Interviewer: What chemical problem does this site pose for a binder?

Designer: The target, a DUF6894 domain-containing protein from Methylobacterium oxalidis, mixes hydrophobic side chains with acidic ones across a helix and the neighbouring strands and loops. A binder has to cover the greasy surface without stranding carboxylates away from water or a polar partner. The structures and binding effects discussed here are computed predictions, not experimental findings.

Interviewer: The target sequence is MIHLPGAWLPEDSPASRPMPQFFFHLRTLQGLDADDIGLELADAETAYLCAYEAIPTMSADYVQQAHDPRQFEFEITDKVGRVLFELPFTEALEHRPTGRLLRR

The starting binder, a nanobody numbered sequentially along its chain, is QVQLQESGGGLVQPGGSLRLSCAASGSIFSSDVMGWYRQAPGKQREPVAISTSSGSTVYAEPVKGRFTISRDNAQNKVYLQMNSLKPEDTAVYYCWLYNFRTSESSWGQGTQVTVSS

The two are predicted to dock like this:
């Protein structure tokens, strides 16, 4: 009993197989610029990381076009449209709320 | 438009190593994500290793500790160093690039990796 191999977690079973898809909708002052293509990634944390790290470079491009990226956000959803994260560009551009970390 | 060209695939014995290279050309942005996917016979394509725009790396669980992705932004290249290769690593490996502005993936033609004794 004690030496049995650990059971796979049922919801994480390789038998379910289709890689998860994530959609990176961009909300701007003009409205929602929807991602209708999606991206297959291993998990939602990877999707968040990819979007978070893209923001500074995308924001520089928007500033060159005379837009204000501080008013933008990613809305990251799964395939059925369930919102997994709302990621304001300010989170990546102005992130470092040191006070919150110190209160731990 | 983005074009991706892989090289470095081949036949190798278990425990061996290979280094895959991918050259990207066309409309490349520093916010793009690059990486490697693979497809084994009879299976769906799966992510292997991803390099984010700021150089963070994400690996599929079966390859952690054995594969290393690296990226040369000046030359628009991405590499996959594959060590301690196993027969289950046998697949066509695809270079991949994701453009956050257009939500488009670009794919290379693939390079075959075969791990066999």
């Amino acid at each position: 009993m004690i030496h049995l191999p650990g059971a796979w977690l049922p919801e994480d079973s390789p038998a379910s197989r289709p890689m998860p898809q994530f959609f990176f909708h961009l909300r701007t002052l003009q409205g929602l610029d929807a991602d209708d293509i999606g991206l297959e990634l291993a998990d939602a944390e990877t999707a968040y990381l990819c979007a978070y790290e893209a923001i500074p470079t995308m924001s520089a491009d928007y500033v060159q076009q005379a837009h204000d990226p501080r008013q933008f956000e990613f809305e990251i959803t799964d395939k059925v449209g369930r919102v997994l994260f709302e990621l304001p560009f300010t989170e990546a551009l102005e992130h470092r709320p040191t006070g919150r970390l110190l209160r731990r | 438009q983005v074009q991706l060209q892989e090289s470095g695939g081949g036949l190798v014995q278990p425990g061996g190593s290979l280094r895959l290279s991918c050259a990207a050309s066309g409309s490349i942005f520093s916010s793009d994500v690059m990486g490697w996917y693979r497809q084994a016979p009879g299976k769906q394509r799966e992510p292997v290793a991803i390099s984010t725009s700021s150089g963070s790396t994400v690996y599929a669980e079966p390859v952690k500790g054995r594969f290393t992705i690296s990226r040369d932004n000046a030359q628009n290249k991405v590499y996959l160093q594959m060590n301690s290769l196993k027969p289950e690593d046998t697949a066509v490996y695809y270079c991949w690039l994701y453009n956050f502005r257009t939500s488009e993936s670009s794919w290379g033609q693939g390079t075959q990796v075969t791990v066999s004794s």

The first trial is Y98T, in the binder's CDR3 loop. What happens?

Designer: Predicted binding is greatly reduced. Y98 rests against target L39, whereas the threonine variant cannot be placed on the target with confidence. Threonine is probably too short to stand in for the ring. The starting design remains the parent sequence, the best so far, against which each trial is compared.

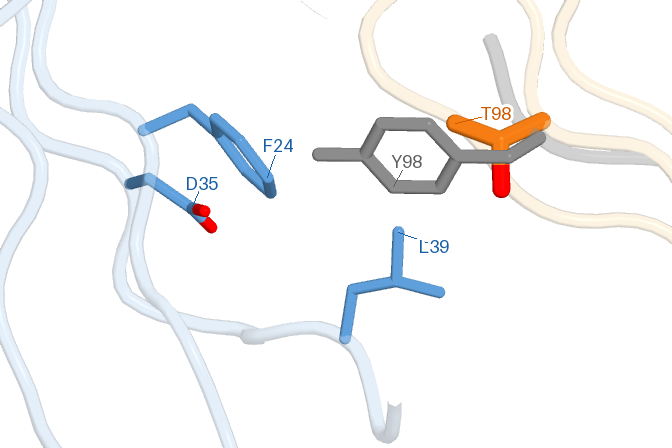
Y98T, overlaid on the earlier design's pose near target F24, D35 and L39, with the old side chain gray, the new one orange and target residues blue. The close-ups each come from a single predicted structure, whose polar contacts are dashed; some don't hold up in repeat predictions, and the text doesn't count them.

Interviewer: What about R101H, also in CDR3?

Designer: It improves predicted binding, and H101 enters the parent sequence. Arginine forms a salt bridge with target D61. Histidine hydrogen-bonds to that aspartate instead and also touches target M58, although binder S54 loses a hydrogen bond to target E53. A compact ring serving both a polar and a nonpolar neighbour may be worth more here than a full charge.

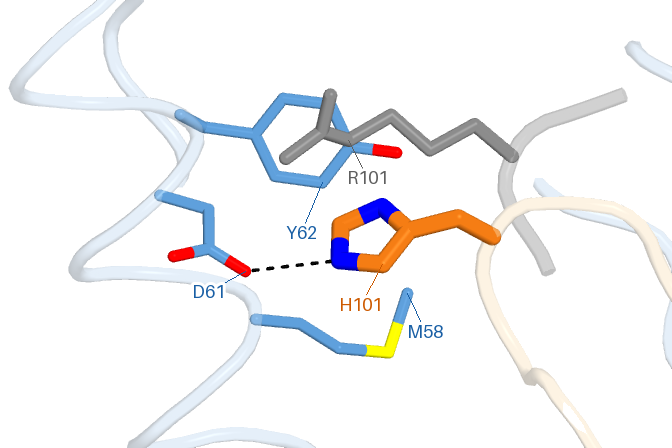
R101H beside target M58, D61 and Y62.

Interviewer: How does S53N fare in CDR2?

Designer: Predicted binding is sharply reduced. S53 hydrogen-bonds to the backbone of target E53, while asparagine bonds to target T57 instead. Binder T52 also loses touch with target L49, and binder S54 no longer lies against E53. The longer side chain seems to unsettle how this loop sits on the helix, so serine stays.

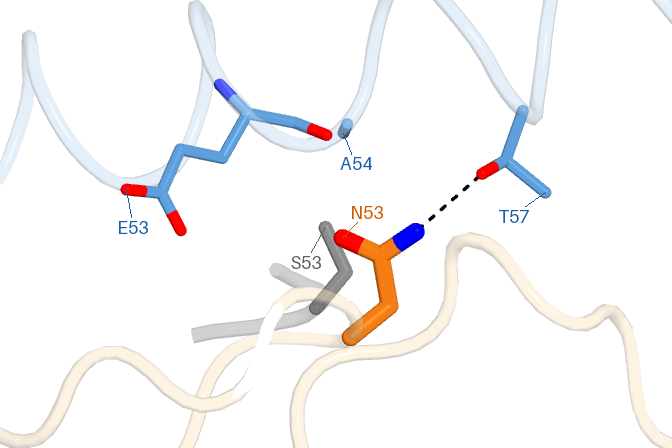
S53N with target E53, A54 and T57.

Interviewer: And H101L?

Designer: Here predicted binding is reduced, and the parent keeps histidine. Leucine still meets target M58 but gives up both the contact and the hydrogen bond with D61. That suggests hydrophobic contact is only part of this position's job, and that the aspartate needs a polar partner.

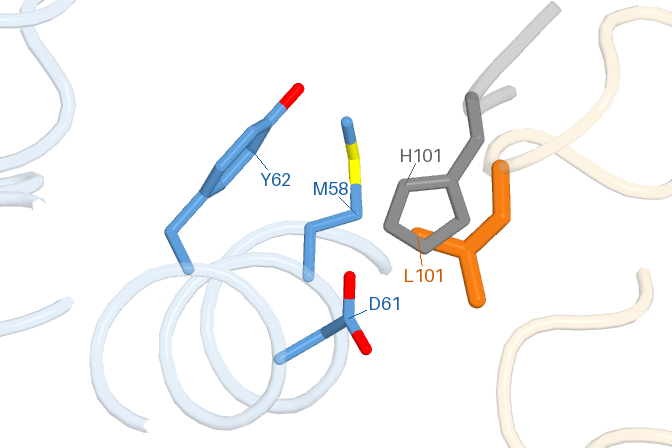
H101L near target M58, D61 and Y62.

Interviewer: What does S103H do, further along CDR3?

Designer: Predicted binding is improved, so H103 is carried forward. Serine and histidine both lie against D35, in an acidic target loop. Histidine offers more surface and can donate hydrogen bonds, which could suit that setting, but the contacts at this stage do not explain the gain.

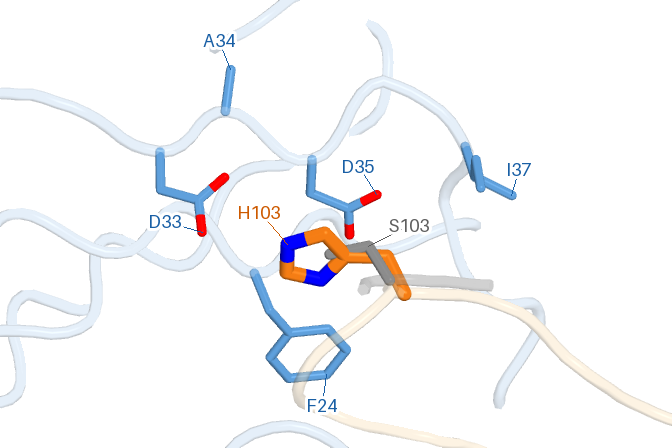
S103H among target F24, D33, A34, D35 and I37.

Interviewer: Suppose the same position takes isoleucine, H103I?

Designer: That substitution reduces predicted binding and is dropped. Isoleucine actually touches more of the loop, adding target D33 and A34 to D35, and binder S105 gains contact with target I37. But a hydrocarbon side chain can shield aspartates from water while offering no hydrogen bond in return, a plausible reason why the extra contact does not pay.

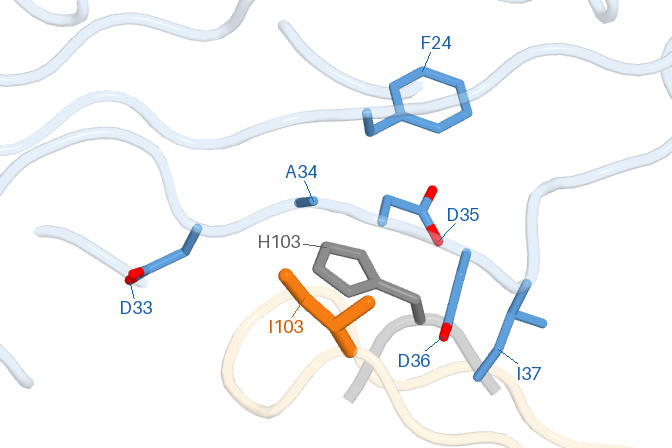
H103I with target F24, D33, A34, D35, D36 and I37.

Interviewer: What comes of Y98R?

Designer: Predicted binding is strongly reduced. In the current parent, Y98 touches target F24 as well as L39. Arginine keeps L39 and makes a salt bridge with target D35, but loses F24. Elsewhere, binder S31 reaches target M58 and binder H103 hydrogen-bonds to target D33. Those gains apparently cannot replace a broad ring against hydrophobic side chains, and tyrosine stays.

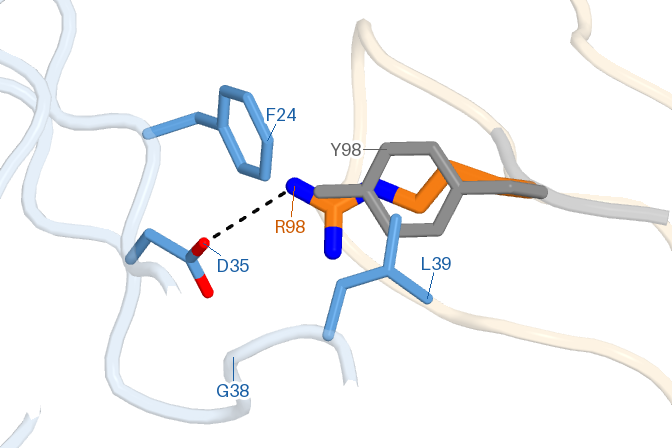
Y98R beside target F24, D35, G38 and L39.

Interviewer: How about S105E, toward the end of CDR3?

Designer: It leaves predicted binding essentially unchanged, and the parent retains serine. S105 only grazes target L39, while glutamate lies against target I37. Meanwhile binder S30 loses contact with target T57. The changes may offset each other, or both may matter little.

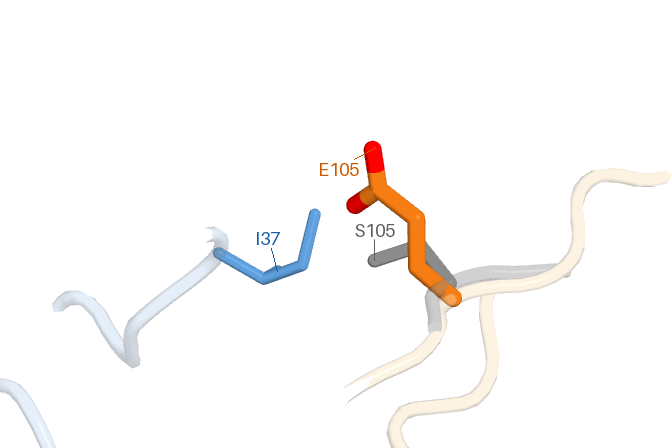
S105E near target I37, with the old binder overlaid on the new pose.

Interviewer: Back in CDR2, what is the effect of V58L?

Designer: Predicted binding is reduced by a large margin, so valine remains. V58 touches target T46, and leucine keeps that contact while adding target L49. The contacts do not account for the loss. Valine branches closer to the backbone than leucine does, so shape may matter, but that is conjecture.

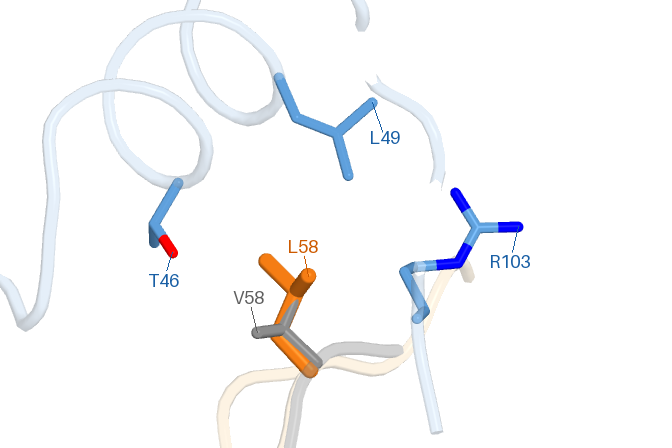
V58L with target T46, L49 and R103.

Interviewer: What if CDR2 takes S53R, S56R and V58Q together?

Designer: Overall, predicted binding is about the same, and none is adopted. R53 gives up serine's bond to the backbone of target E53 and merely brushes target T57. R56 swaps a hydrogen bond to E53 for a salt bridge and touches target L49. Q58 leaves target T46 for M19, L41 and A42, and hydrogen-bonds to the backbone of E40 and A42.

Elsewhere, binder F100 gains target L39, but binder T52 loses its bond to E53, S30 leaves T57, and H101 sits less closely against target D61. Gains may be balancing losses, though no substitution can be judged separately. Evidently positions 53 and 58 can hold longer side chains in some combinations.

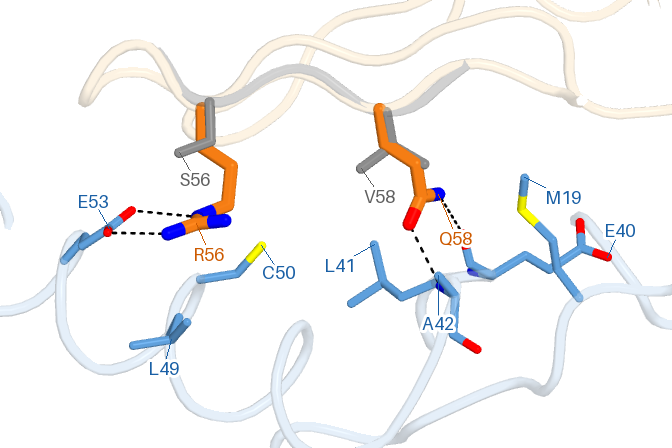
V58Q and S56R with target M19, E40, L41, A42, L49, C50 and E53, the old binder overlaid on the new pose.

Interviewer: Where does Y98H lead?

Designer: To reduced predicted binding, though less severely than with threonine or arginine. Histidine holds on to target L39 but not F24. Binder H103 gains a hydrogen bond to target D33, and binder S30 loses target T57. The smaller, more polar ring probably replaces only part of tyrosine's surface, and Y98 is retained.

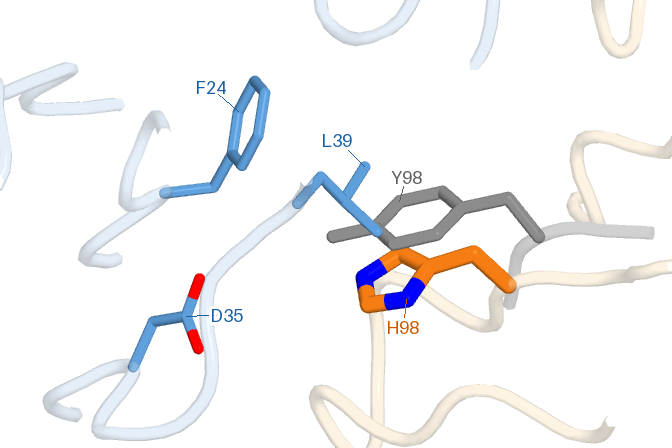
Y98H next to target F24, D35 and L39.

Interviewer: And F100L, in the middle of CDR3?

Designer: Predicted binding is heavily reduced. F100 fills a hydrophobic pocket formed by target F24, C50, A51, A54, M58 and F74, and leucine reaches only F24. Binder H101 also loses its hold on target D61, and binder S30 leaves target T57. I infer that the large ring both fills the pocket and positions its neighbour, so it stays in the parent.

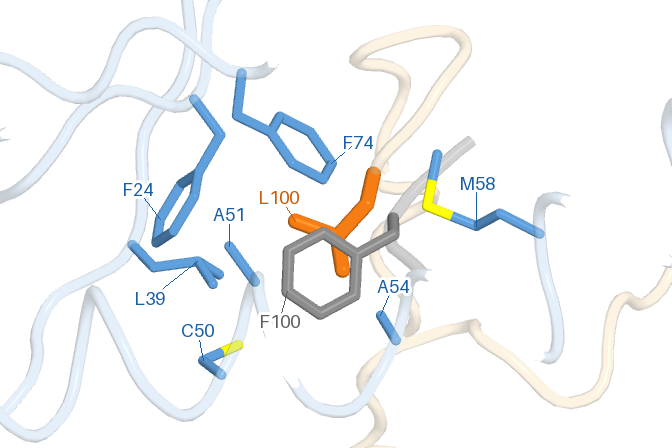
F100L amid target F24, L39, C50, A51, A54, M58 and F74.

Interviewer: What happens with S30I, in CDR1?

Designer: Predicted binding is much reduced, and serine is kept. Both side chains touch target T57, and no other contact changes, so the interface offers no clear explanation. A bulky, branched residue might disturb the loop's own shape.

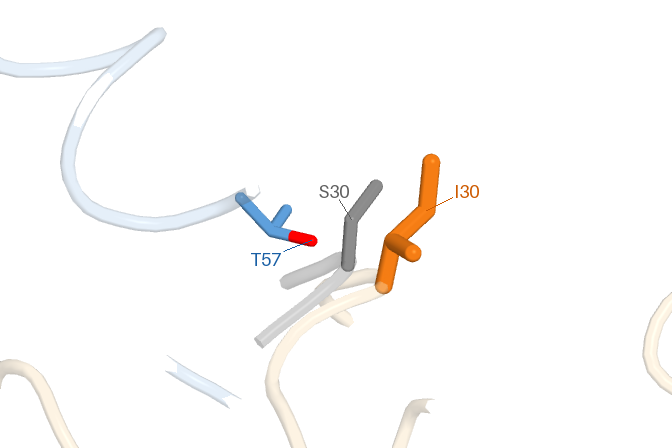
S30I beside target T57.

Interviewer: How does the combination of Y98F, H101K and T102S do?

Designer: The set reduces predicted binding and is discarded. F98 preserves tyrosine's contacts with target F24 and L39. K101 touches target Y62 but abandons M58 and D61, and S102 loses threonine's faint contact with target I37. Binder Y37 gains contact with target E40, while binder S30 loses target T57. Losing histidine's contacts is a plausible cause, in keeping with H101L, but this trial cannot separate the substitutions.

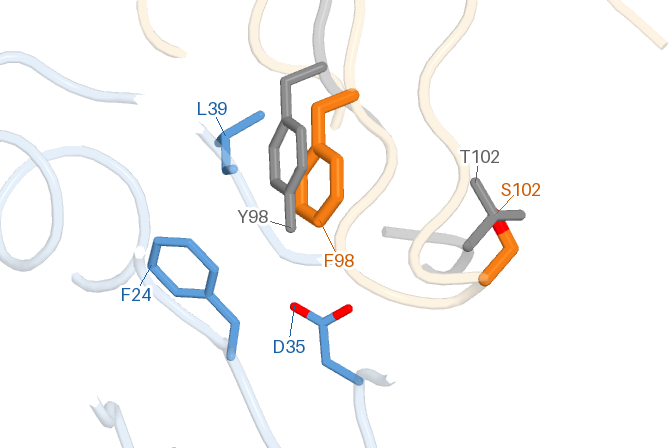
Y98F and T102S with target F24, D35 and L39.

Interviewer: What about S53K, S54T and F100V together?

Designer: Predicted binding is greatly reduced, and the parent stands. No reliable binding arrangement emerges, so the new contacts cannot be described. In the parent, both serines hydrogen-bond to the backbone of target E53, and F100 occupies the pocket. Valine's small size is suspect given the leucine result, but the CDR2 substitutions may contribute too.

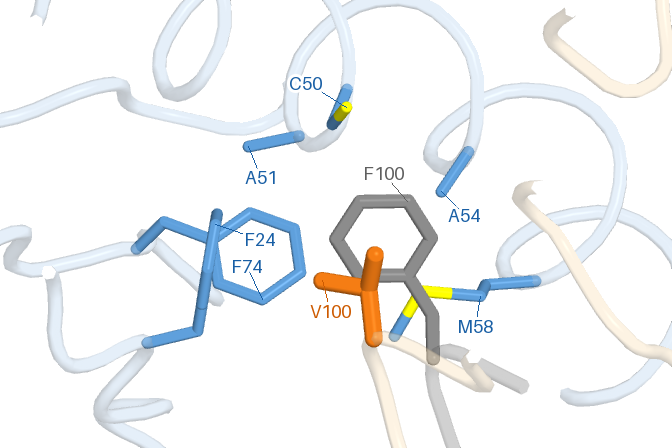
F100V with target F24, C50, A51, A54, M58 and F74.

Interviewer: What does S54D do in CDR2?

Designer: With aspartate there, predicted binding is sharply reduced. It still touches target E53, but loses serine's backbone hydrogen bond and puts a negative charge beside the glutamate. Binder T52 and S56 lose their hydrogen bonds to E53 as well. Repulsion probably disrupts the whole cluster, and S54 is kept.

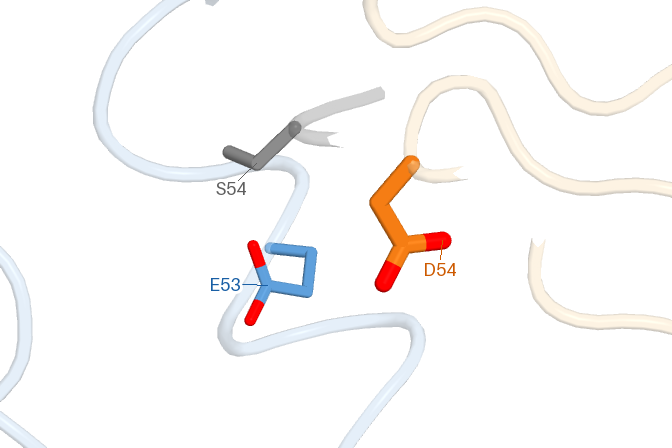
S54D next to target E53.

Interviewer: And F100Y, E104T and S105E, all in CDR3?

Designer: Together they improve predicted binding, and all three join the parent sequence. Y100 keeps target F24, A54, M58 and F74, and trades C50 and A51 for L39. T104, like the glutamate before it, only skims target I37. E105 lies against I37, where serine just grazed L39. Binder V58 gains target L41, while binder S30 and T52 lose contact with target T57 and C50, respectively.

S105E alone made little difference earlier. The repositioned ring may help, as may removing a negative charge at 104 near an acidic target, but neither is tested alone.

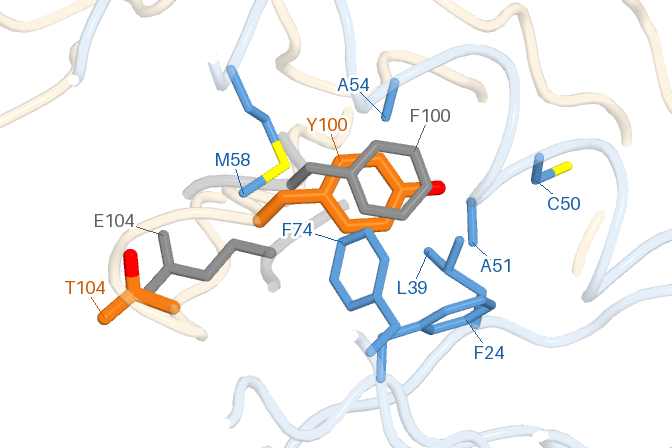
F100Y and E104T with target F24, L39, C50, A51, A54, M58 and F74.

Interviewer: Which design is best overall?

Designer: The one carrying F100Y, R101H, S103H, E104T and S105E. Its predicted binding is greatly improved over the start, and its interface is modelled with confidence. Its sequence is QVQLQESGGGLVQPGGSLRLSCAASGSIFSSDVMGWYRQAPGKQREPVAISTSSGSTVYAEPVKGRFTISRDNAQNKVYLQMNSLKPEDTAVYYCWLYNYHTHTESWGQGTQVTVSS

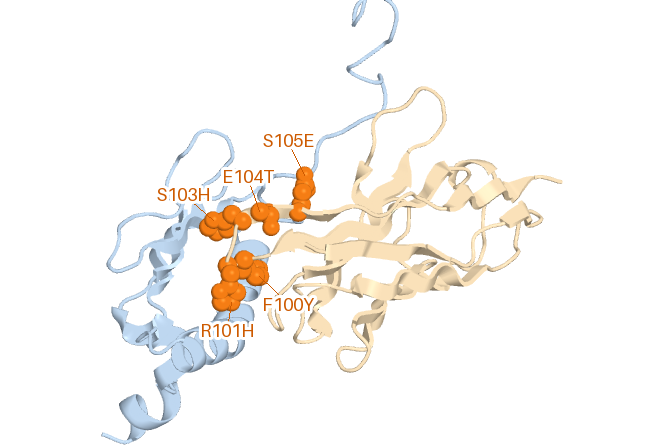
The whole final complex, with the target pale blue, the binder pale orange and side chains that differ from the start as orange spheres.

Interviewer: So what does this target want from a binder?

Designer: The predictions favor large aromatic rings at binder positions 98 and 100. In the final design, Y100 occupies the pocket around target F24, M58 and F74, while Y98 covers L39 and hydrogen-bonds to D35. Beside them, the predictions favor histidines, which combine surface with hydrogen bonding. H101 engages target M58, D61 and Y62, and H103 ends up bonded to the backbone of target F24, D33 and A34. In CDR2, small hydroxyl side chains at 52, 54 and 56 suit target E53.

They disfavor smaller or charged replacements for Y98, a smaller aliphatic residue at 100, purely hydrophobic side chains at 101 and 103, and an acid at 54. N53, L58 and I30 are also best avoided, though the reasons are less clear. Extra contacts or a new salt bridge are no guarantee of improved predicted binding, which seems to depend on keeping rings against the hydrophobic patch and polar partners beside the acids.